The target is a cytoplasmic protein from Streptococcus, or possibly one domain of it. The binding site brings together its N-terminal segment, a short helix and the face of several strands. The binder is a nanobody of 118 residues.

Target sequence: MADLQKLPVQAKEVFGEQVYVTPTVDERVPTGRMIFEPYRVFKVSGEKQQDVSVRVVGLANSEIPKRLSRVEFTGLEMSVSSIQSRGKTKREVTFIAKSMKVVK

Starting binder: QVQLVESGGGLVQPGGSLRLSCAASGFTLEEYLTTWVRQAPGKGPEWIAVIFNPLYILRTDSTKGRFTISRDNAKNTLYLQMTSLKPEDTALYYCAKFGDDGVDGGYRGPGTQVTVSS

Folding the sequences together gives this model.
């Protein structure tokens, strides 16, 4: 309650009933493995929002879509990330999912 | 000395409208992700809408488009416009500021009661 840091959401609430990813994906691999598991960032779209970045952890290479694909997420959360520079804080909305599966 | 103070709640008949206000002090609303959340007796908190920068607004499906979040930056005030109110909308409504990982904590106001009853 006092720690509103992450907000579990359903993908349909964020994107709408049908959720798509484009084939372009950014991969983030932390050096040293000390802080976080490797993750991939997908550009995700639906009727409610388009071109939204979603981080997905633990995705096998065979699960990466090669073309525009309809997907389902598990464990989707809304959060905020920030970067401080010269005493200013830049905030952005961040979505993180435990898994992503291509459907159809 | 962050403060969020909600107002505008009350008793209203089904089909009615209310506008909730959330006056913020100690921080600038425009710089943060902020939200309206409601909590009915015996239920967990339910987010209603979030707003961050004029470019990002997201609303929950459960209110079926009847509730609209907005912000007046000059007054540092967040609003929730509620229409077509139903008995199931009866709850304590809070505004809240999301926390940032390692920078700032989240905060919420004491809430304003909305009761929808004939």
């Amino acid at each position: 309650m006092a720690d509103l840091q992450k907000l579990p959401v359903q993908a349909k609430e964020v994107f709408g009933e049908q959720v798509y990813v484009t084939p372009t994906v950014d991969e983030r691999v932390p050096t040293g493995r000390m802080i976080f598991e490797p993750y991939r960032v997908f550009k995700v779209s639906g009727e409610k929002q388009q071109d939204v970045s979603v981080r997905v952890v633990g995705l096998a290479n065979s699960e990466i879509p090669k073309r525009l694909s309809r997907v389902e997420f598990t464990g989707l959360e809304m959060s905020v990330s920030s970067i401080q520079s010269r005493g200013k804080t830049k905030r952005e909305v961040t979505f993180i999912a435990k898994s992503m599966k291509v459907v159809k | 000395q962050v403060q969020l103070v909600e107002s505008g709640g009350g008793l209203v008949q089904p089909g009615g409208s209310l506008r909730l206000s959330c006056a913020a002090s100690g921080f600038t609303l425009e710089e943060y992700l902020t939200t309206w959340v409601r909590q009915a007796p015996g239920k967990g908190p339910e987010w209603i809408a979030v707003i961050f920068n004029p470019l990002y607004i997201l609303r929950t499906d459960s209110t079926k488009g009847r509730f609209t979040i907005s912000r007046d930056n000059a007054k540092n005030t967040l609003y929730l416009q509620m229409t077509s109110l139903k008995p199931e909308d009866t709850a304590l409504y809070y505004c809240a500021k999301f926390g940032d990982d390692g920078v700032d904590g989240g905060y919420r106001g004491p809430g304003t009661q909305v009761t929808v009853s004939s």

Numbering is sequential along each chain and follows no antibody scheme. At the start, the nanobody's binding loops (CDR1, CDR2 and CDR3) and part of its framework cover hydrophobic target residues such as L7, M78, V80 and V93, along with the charged E13 and R91. All structures and outcomes here are computed predictions, and none has been measured. Each variant mutates the binder, starting from the best design so far.

## Variant 1

Problem: In CDR3, D100 lies against target V80 and S82 and forms a salt bridge with target R91. Is the binder improved by D100P?

Solution: It appears not; predicted binding worsens, and the starting design stays. No reliable pose emerges, though losing the charge or constraining the loop could be responsible.

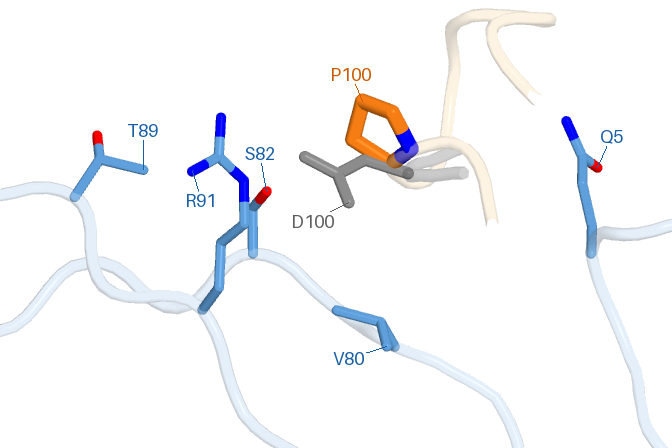
D100P is shown with the old side chain in gray, the new in orange, and target V80, S82 and R91 in blue. Throughout, dashed lines are the polar contacts of just the one model drawn; the description keeps to bonds found in a majority of the models.

## Variant 2

Problem: L58 in CDR2 touches target V14, and D100 pairs with target R91. Is L58F with D100P harmful or helpful to the modelled complex?

Solution: Harmful, so neither is kept. The pose is too uncertain to interpret. Since D100P hurts alone, this says little about L58F.

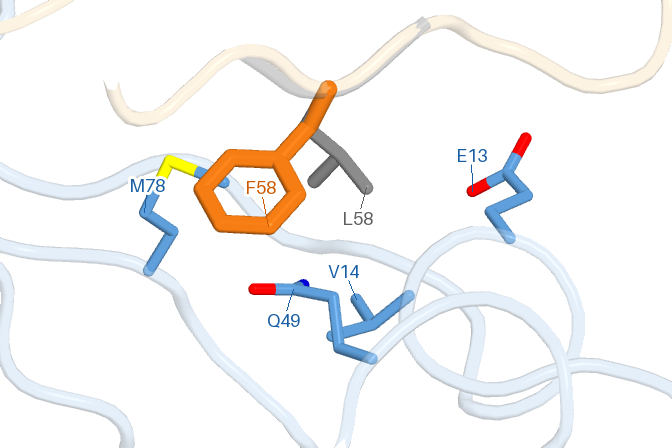
L58F is overlaid on the earlier design's pose, near target E13, V14, Q49 and M78.

## Variant 3

Problem: Y56 in CDR2 rests on target Q49, V93 and F95. What is the predicted verdict on Y56F, which removes its hydroxyl?

Solution: Beneficial, and Y56F is carried forward. The ring now meets target M78, V93 and F95, a hydrophobic patch that probably suits a wholly nonpolar side chain.

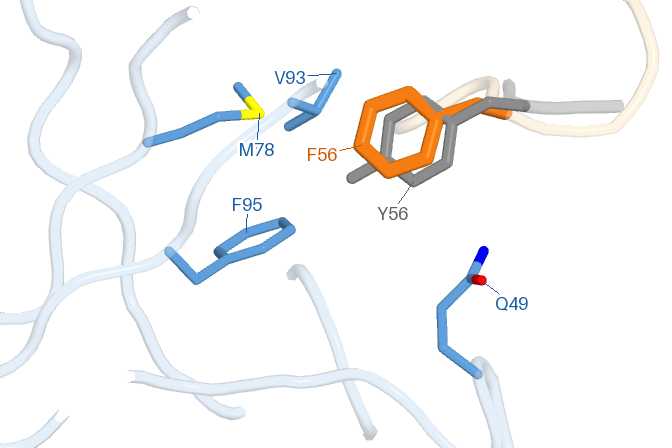
Y56F appears with target Q49, M78, V93 and F95.

## Variant 4

Problem: In CDR3, F98 contacts target L4, L7 and V80, while D104 makes a salt bridge to target R91. Is predicted binding lower or higher after F98L and D104E?

Solution: Higher, and both are kept. L98 still touches target L7 and V80, and E104 retains the bridge. Binder A96 now reaches target L4, and binder W47 and D101 gain hydrogen bonds to the backbone of target P8 and V80, respectively. The loop may settle more snugly, but neither mutation can be credited alone.

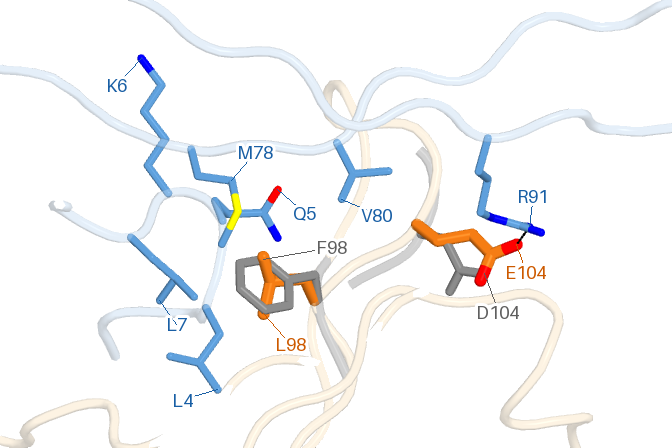
F98L and D104E appear with target L4, L7, V80 and R91.

## Variant 5

Problem: In CDR2, L55 has a backbone hydrogen bond to target Q49. L98 touches target L7 and V80, and E104 pairs with target R91. Do L55D, L98F and E104D together hurt or help predicted binding?

Solution: They hurt and are dropped. D55 has no lasting target contact. F98 regains target L4 and D104 keeps the salt bridge, but the recent gains at binder W47, A96 and D101 vanish. Undoing the previous pair may suffice to explain this, leaving the role of L55D uncertain.

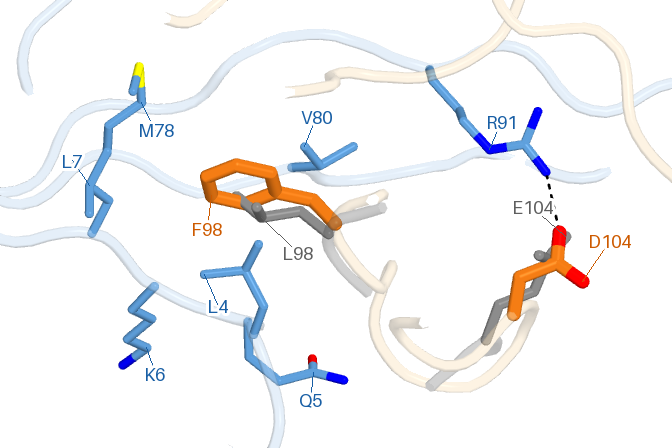
L98F and E104D are drawn with target L4, L7, V80 and R91.

## Variant 6

Problem: F56 currently contacts target Q49, M78, V93 and F95, L58 touches target V14 and M78, and E104 bridges to target R91. Is the variant with F56Y, L58F and E104G predicted to bind more strongly?

Solution: No, it appears to bind more weakly and is set aside. Y56 retains only target V93, while F58 spreads across target V14, Q49, M78 and F95. G104 loses the salt bridge, and binder D61 comes near the like-charged target E13. The larger residue at 58 may displace the ring at 56, although the three effects cannot be separated.

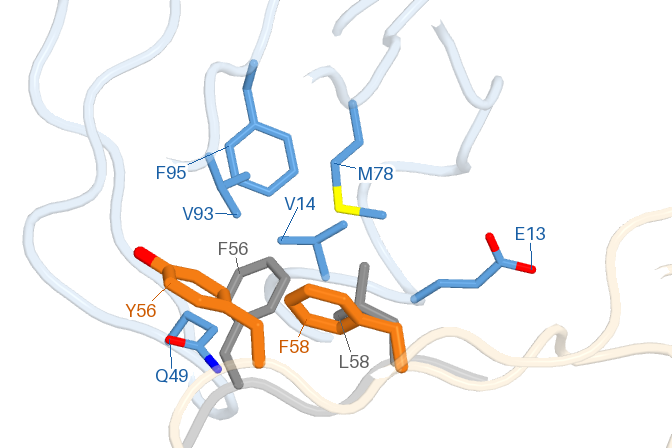
L58F and F56Y appear with target V14, Q49, M78, V93 and F95.

## Variant 7

Problem: L58 lies on target V14 and M78. In CDR3, V103 grazes target S82 and Y107 has no consistent partner. Is the binder improved by L58I, V103K and Y107I?

Solution: It appears so; predicted binding improves, and all three join the best design so far. I58 adds contact with target E13, K103 hydrogen-bonds to the backbone of target S82, and I107 brushes target L4. A better fit against the helix and the new hydrogen bond are both plausible contributors.

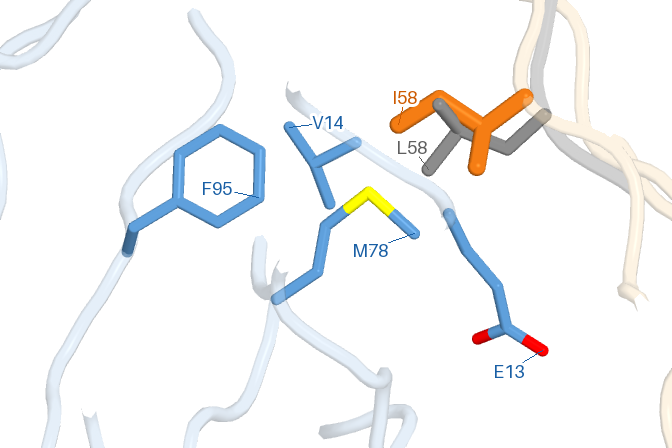
L58I is shown beside target E13, V14, M78 and F95.

## Variant 8

Problem: T35 in CDR1 just reaches target L7, L98 sits on target L7 and V80, and G105 in CDR3 skims target Q5. Are T35F, L98W and G105Y together harmful or helpful to the modelled complex?

Solution: Very harmful, and none is kept. F35 meets target L4, W98 contacts target L4 through L7 as well as V80, and Y105 grazes target M1. Meanwhile, binder P45, W47 and A96 each lose an interaction with the target's N-terminal segment, suggesting that the added bulk pushes it out of place.

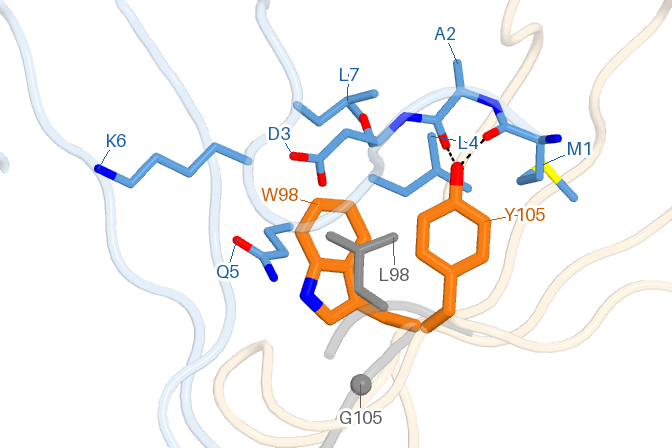
L98W and G105Y appear with target residues M1 through L7.

## Variant 9

Problem: I57 in CDR2 makes only glancing contact with target Q49. What is the predicted verdict on I57Y?

Solution: Detrimental, so I57 stays. Y57 is just as marginal a partner for target Q49, and binder V50 gains contact with target L7. These contacts do not explain the decline.

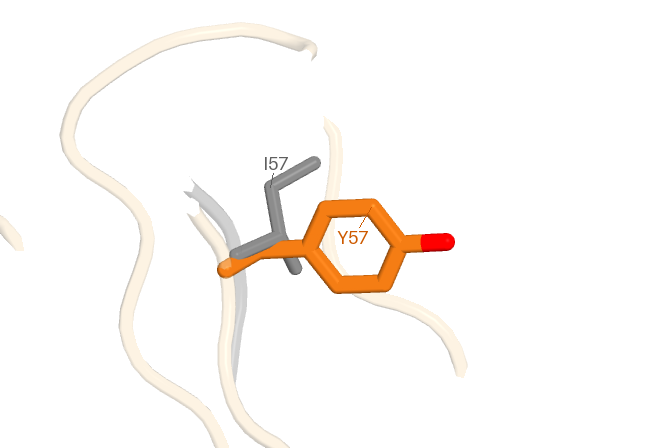
I57Y is shown with no target residue close enough to draw.

## Variant 10

Problem: E31 in CDR1 and G99 in CDR3 make backbone hydrogen bonds to target R91 and L4, respectively. Is predicted binding lower or higher after E31Q and G99W?

Solution: Much lower, and both are dropped. The two hydrogen bonds survive and W99 adds contact with target Q5, while target L4 trades binder R108 for L98. Such modest shifts hardly explain so large a loss. The loop may need glycine's backbone freedom, or the charge at 31 may matter.

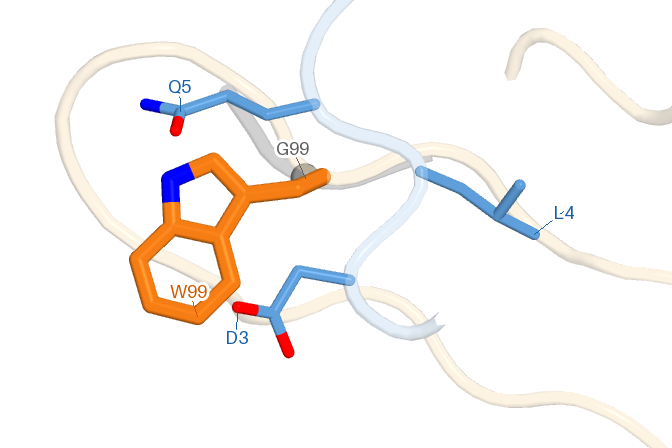
G99W appears beside target D3, L4 and Q5.

## Variant 11

Problem: F52 in CDR2 leans on target R91 and V93, and G99 pairs backbone to backbone with target L4. Do F52W and G99E hurt or help predicted binding?

Solution: They hurt and are discarded. Both positions keep their partners, but binder E31 loses its hydrogen bond to target R91, and binder D100 and D101 lose packing against target V80 and S81. Despite some new contacts elsewhere, the larger ring or the loss of glycine may unsettle the loops.

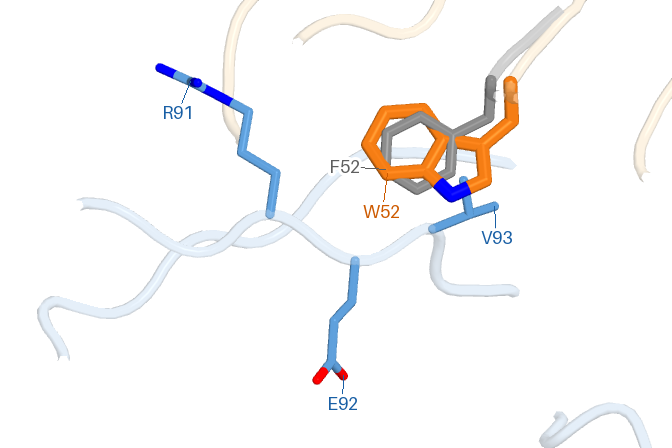
F52W is drawn with target R91, E92 and V93.

## Variant 12

Problem: L98 rests against target L7 and V80. Is the variant with L98F alone predicted to bind more strongly?

Solution: No, it appears comparable, and L98 stays. F98 adds target L4, while binder A96 and R108 lose that contact. Binder G106 gains a backbone hydrogen bond and D101 loses one. The trades seem to balance, so either hydrophobic residue serves in this setting.

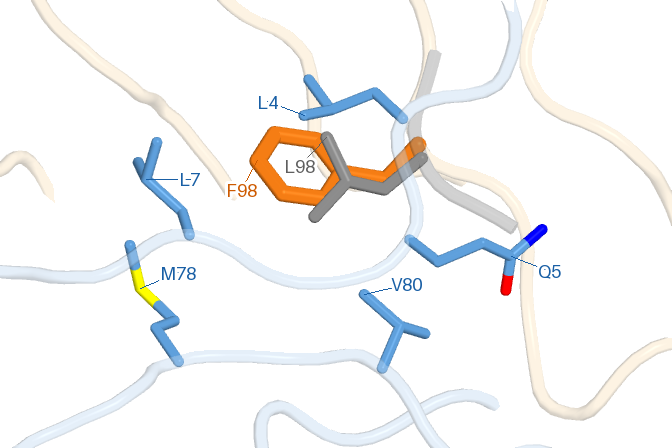
L98F appears with target L4, L7, M78 and V80.

## Variant 13

Problem: V50 in CDR2 sits against target M78, and I107 lightly touches target L4. Is the binder improved by V50D and I107V?

Solution: It appears not; predicted binding worsens greatly, and neither is kept. V107 still grazes target L4, and D50 remains against target M78. Binder F56 loses that methionine, and binder W47 loses interactions with target P8 and E13. Burying a charge on a hydrophobic surface is the likeliest cause, though V50D is not tested alone.

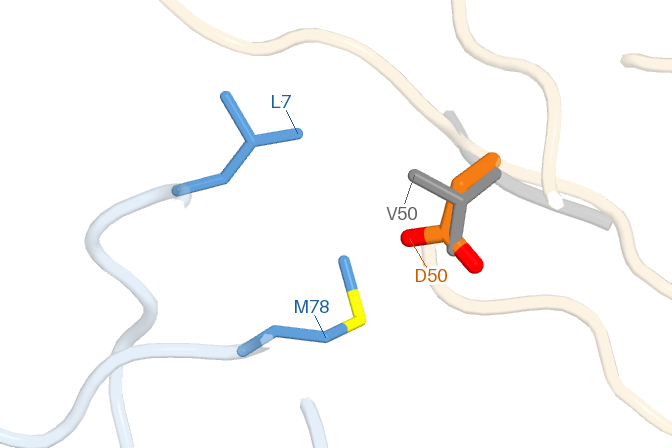
V50D is shown next to target L7 and M78.

## Variant 14

Problem: R59 in CDR2 skims target E13, and L98 contacts target L7 and V80. D100 touches target V80, hydrogen-bonds to target S82 and bridges to target R91. Are R59K, L98F and D100I harmful or helpful to the modelled complex?

Solution: Harmful, so all are dropped. K59 remains peripheral, and F98 meets target L4 and L7. I100 lies on target V80, S81, S82 and R91 without aspartate's polar bonds. Their loss plausibly matters, even though binder E31 gains a salt bridge to target R91.

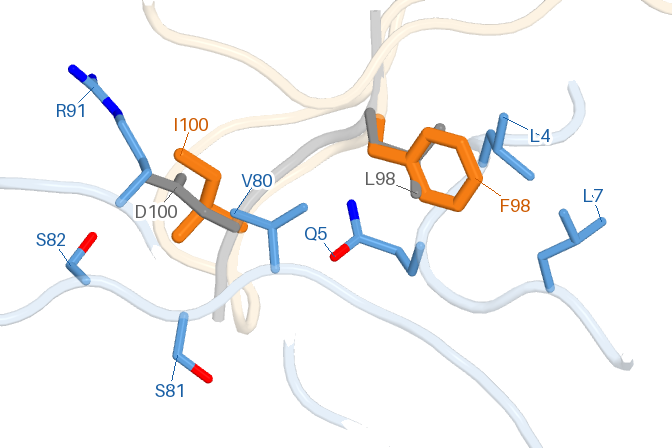
D100I and L98F appear with target L4, L7, V80, S82 and R91.

## Variant 15

Problem: G105 only brushes target Q5. What is the predicted verdict on G105L?

Solution: Neutral, and glycine stays. L105 also makes little contact, while binder G106 gains a hydrogen bond to target Q5 and D101 loses one to target S82. The added side chain seems to find little to pack against.

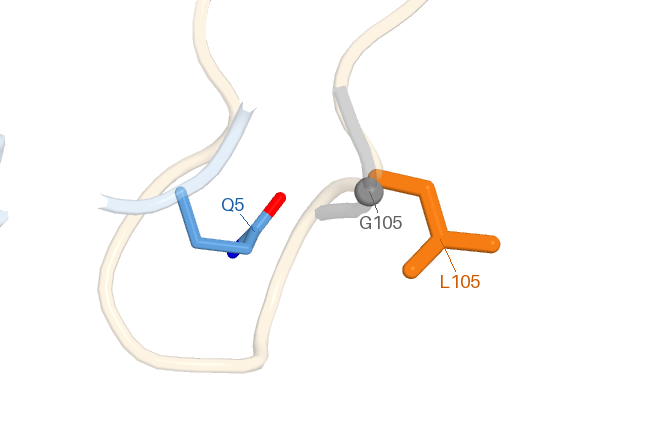
G105L is drawn beside target Q5.

## Variant 16

Problem: In the best design so far, D100 engages target V80, S82 and R91. Is predicted binding lower or higher after D100P in this background?

Solution: Far lower, so D100 stays. P100 keeps only target V80. Binder D101 and K103 lose their hydrogen bonds to target S82, and binder E31 loses its bond to target R91. Proline probably distorts the loop as well as removing the acid.

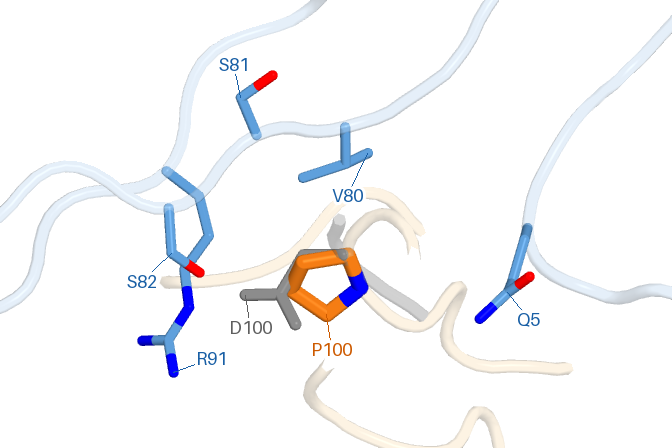
D100P appears with target V80, S81, S82 and R91.

## Variant 17

Problem: F52 covers target R91 and V93, and L98 covers target L7 and V80. Is the variant with F52M and L98D predicted to bind more strongly?

Solution: No, it appears to bind far more weakly and is discarded. The binder cannot be placed with confidence, so its contacts are unknown. A charge among hydrophobic neighbours at 98 and the missing ring at 52 are both possible causes.

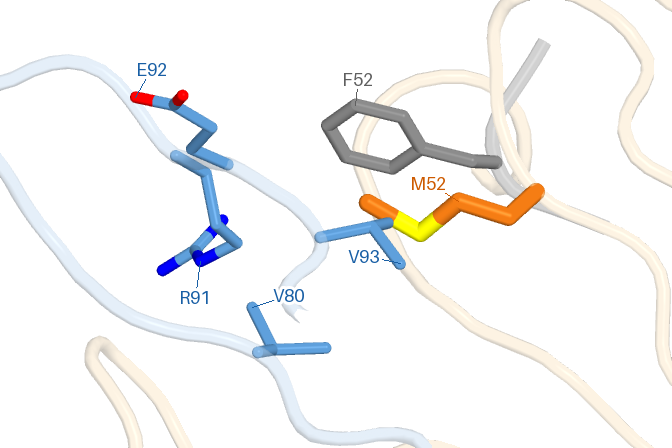
F52M is shown with target V80, R91, E92 and V93.

## Variant 18

Problem: G105 lies at the edge of the interface, just reaching target Q5. Is the variant with the polar mutation G105N predicted to bind more strongly?

Solution: No, it appears comparable, and glycine is retained. N105 has the same faint contact. Together with the leucine result, this suggests a tolerant position.

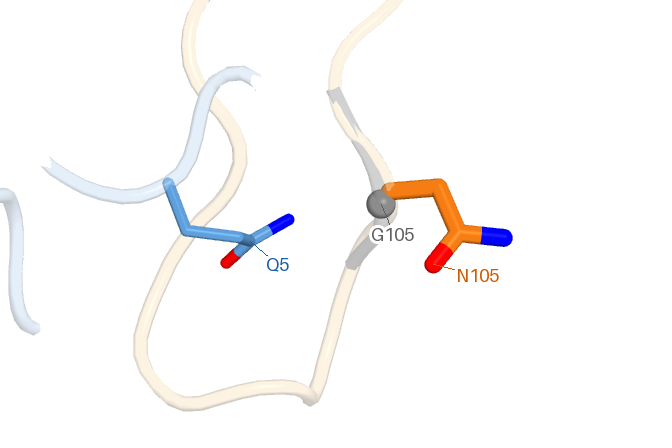
G105N appears near target Q5.

## Variant 19

Problem: E104 forms a salt bridge with target R91 and a backbone hydrogen bond to target Q5. Is the binder improved by E104S?

Solution: It appears not; predicted binding is about the same, and E104 stays. S104 loses both interactions and merely grazes target Q5. The bridge may be dispensable because binder D100 also pairs with that arginine.

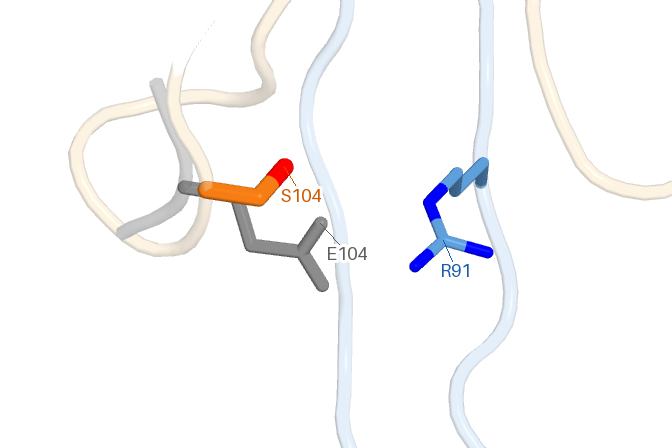
E104S is drawn with target R91.

## The final design

The best design overall is variant 7, which carries Y56F, L58I, F98L, V103K, D104E and Y107I. It is predicted to bind far better than the starting design, and its interface is modelled with confidence.

Final binder: QVQLVESGGGLVQPGGSLRLSCAASGFTLEEYLTTWVRQAPGKGPEWIAVIFNPLFIIRTDSTKGRFTISRDNAKNTLYLQMTSLKPEDTALYYCAKLGDDGKEGGIRGPGTQVTVSS

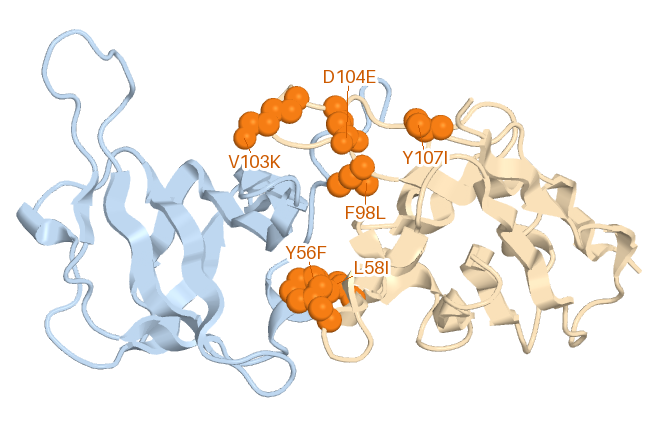
The whole final complex shows the target in pale blue and the binder in pale orange, with side chains that differ from the start as orange spheres.

The predictions favor a binder that covers the target's hydrophobic surface with nonpolar side chains. Binder L33, W47, V50, F52, F56, I58 and L98 carry this part of the interface. Phenylalanine is preferred to tyrosine at 56, and either leucine or phenylalanine serves at 98. Isoleucine at 58 and lysine at 103 are supported only as part of a combination.

Around target S82 and R91, the predictions favor aspartate at binder 100, with the neighbouring hydrogen bonds from D101 and K103 intact. Binder 104 tolerates serine, and 105 tolerates leucine or asparagine.

They disfavor proline at binder 100 and tyrosine at 57. Less directly, because the mutations come in groups, they argue against acids at 50 and 98, replacing F52 or G99, and crowding the target's N-terminal segment with several large aromatic side chains.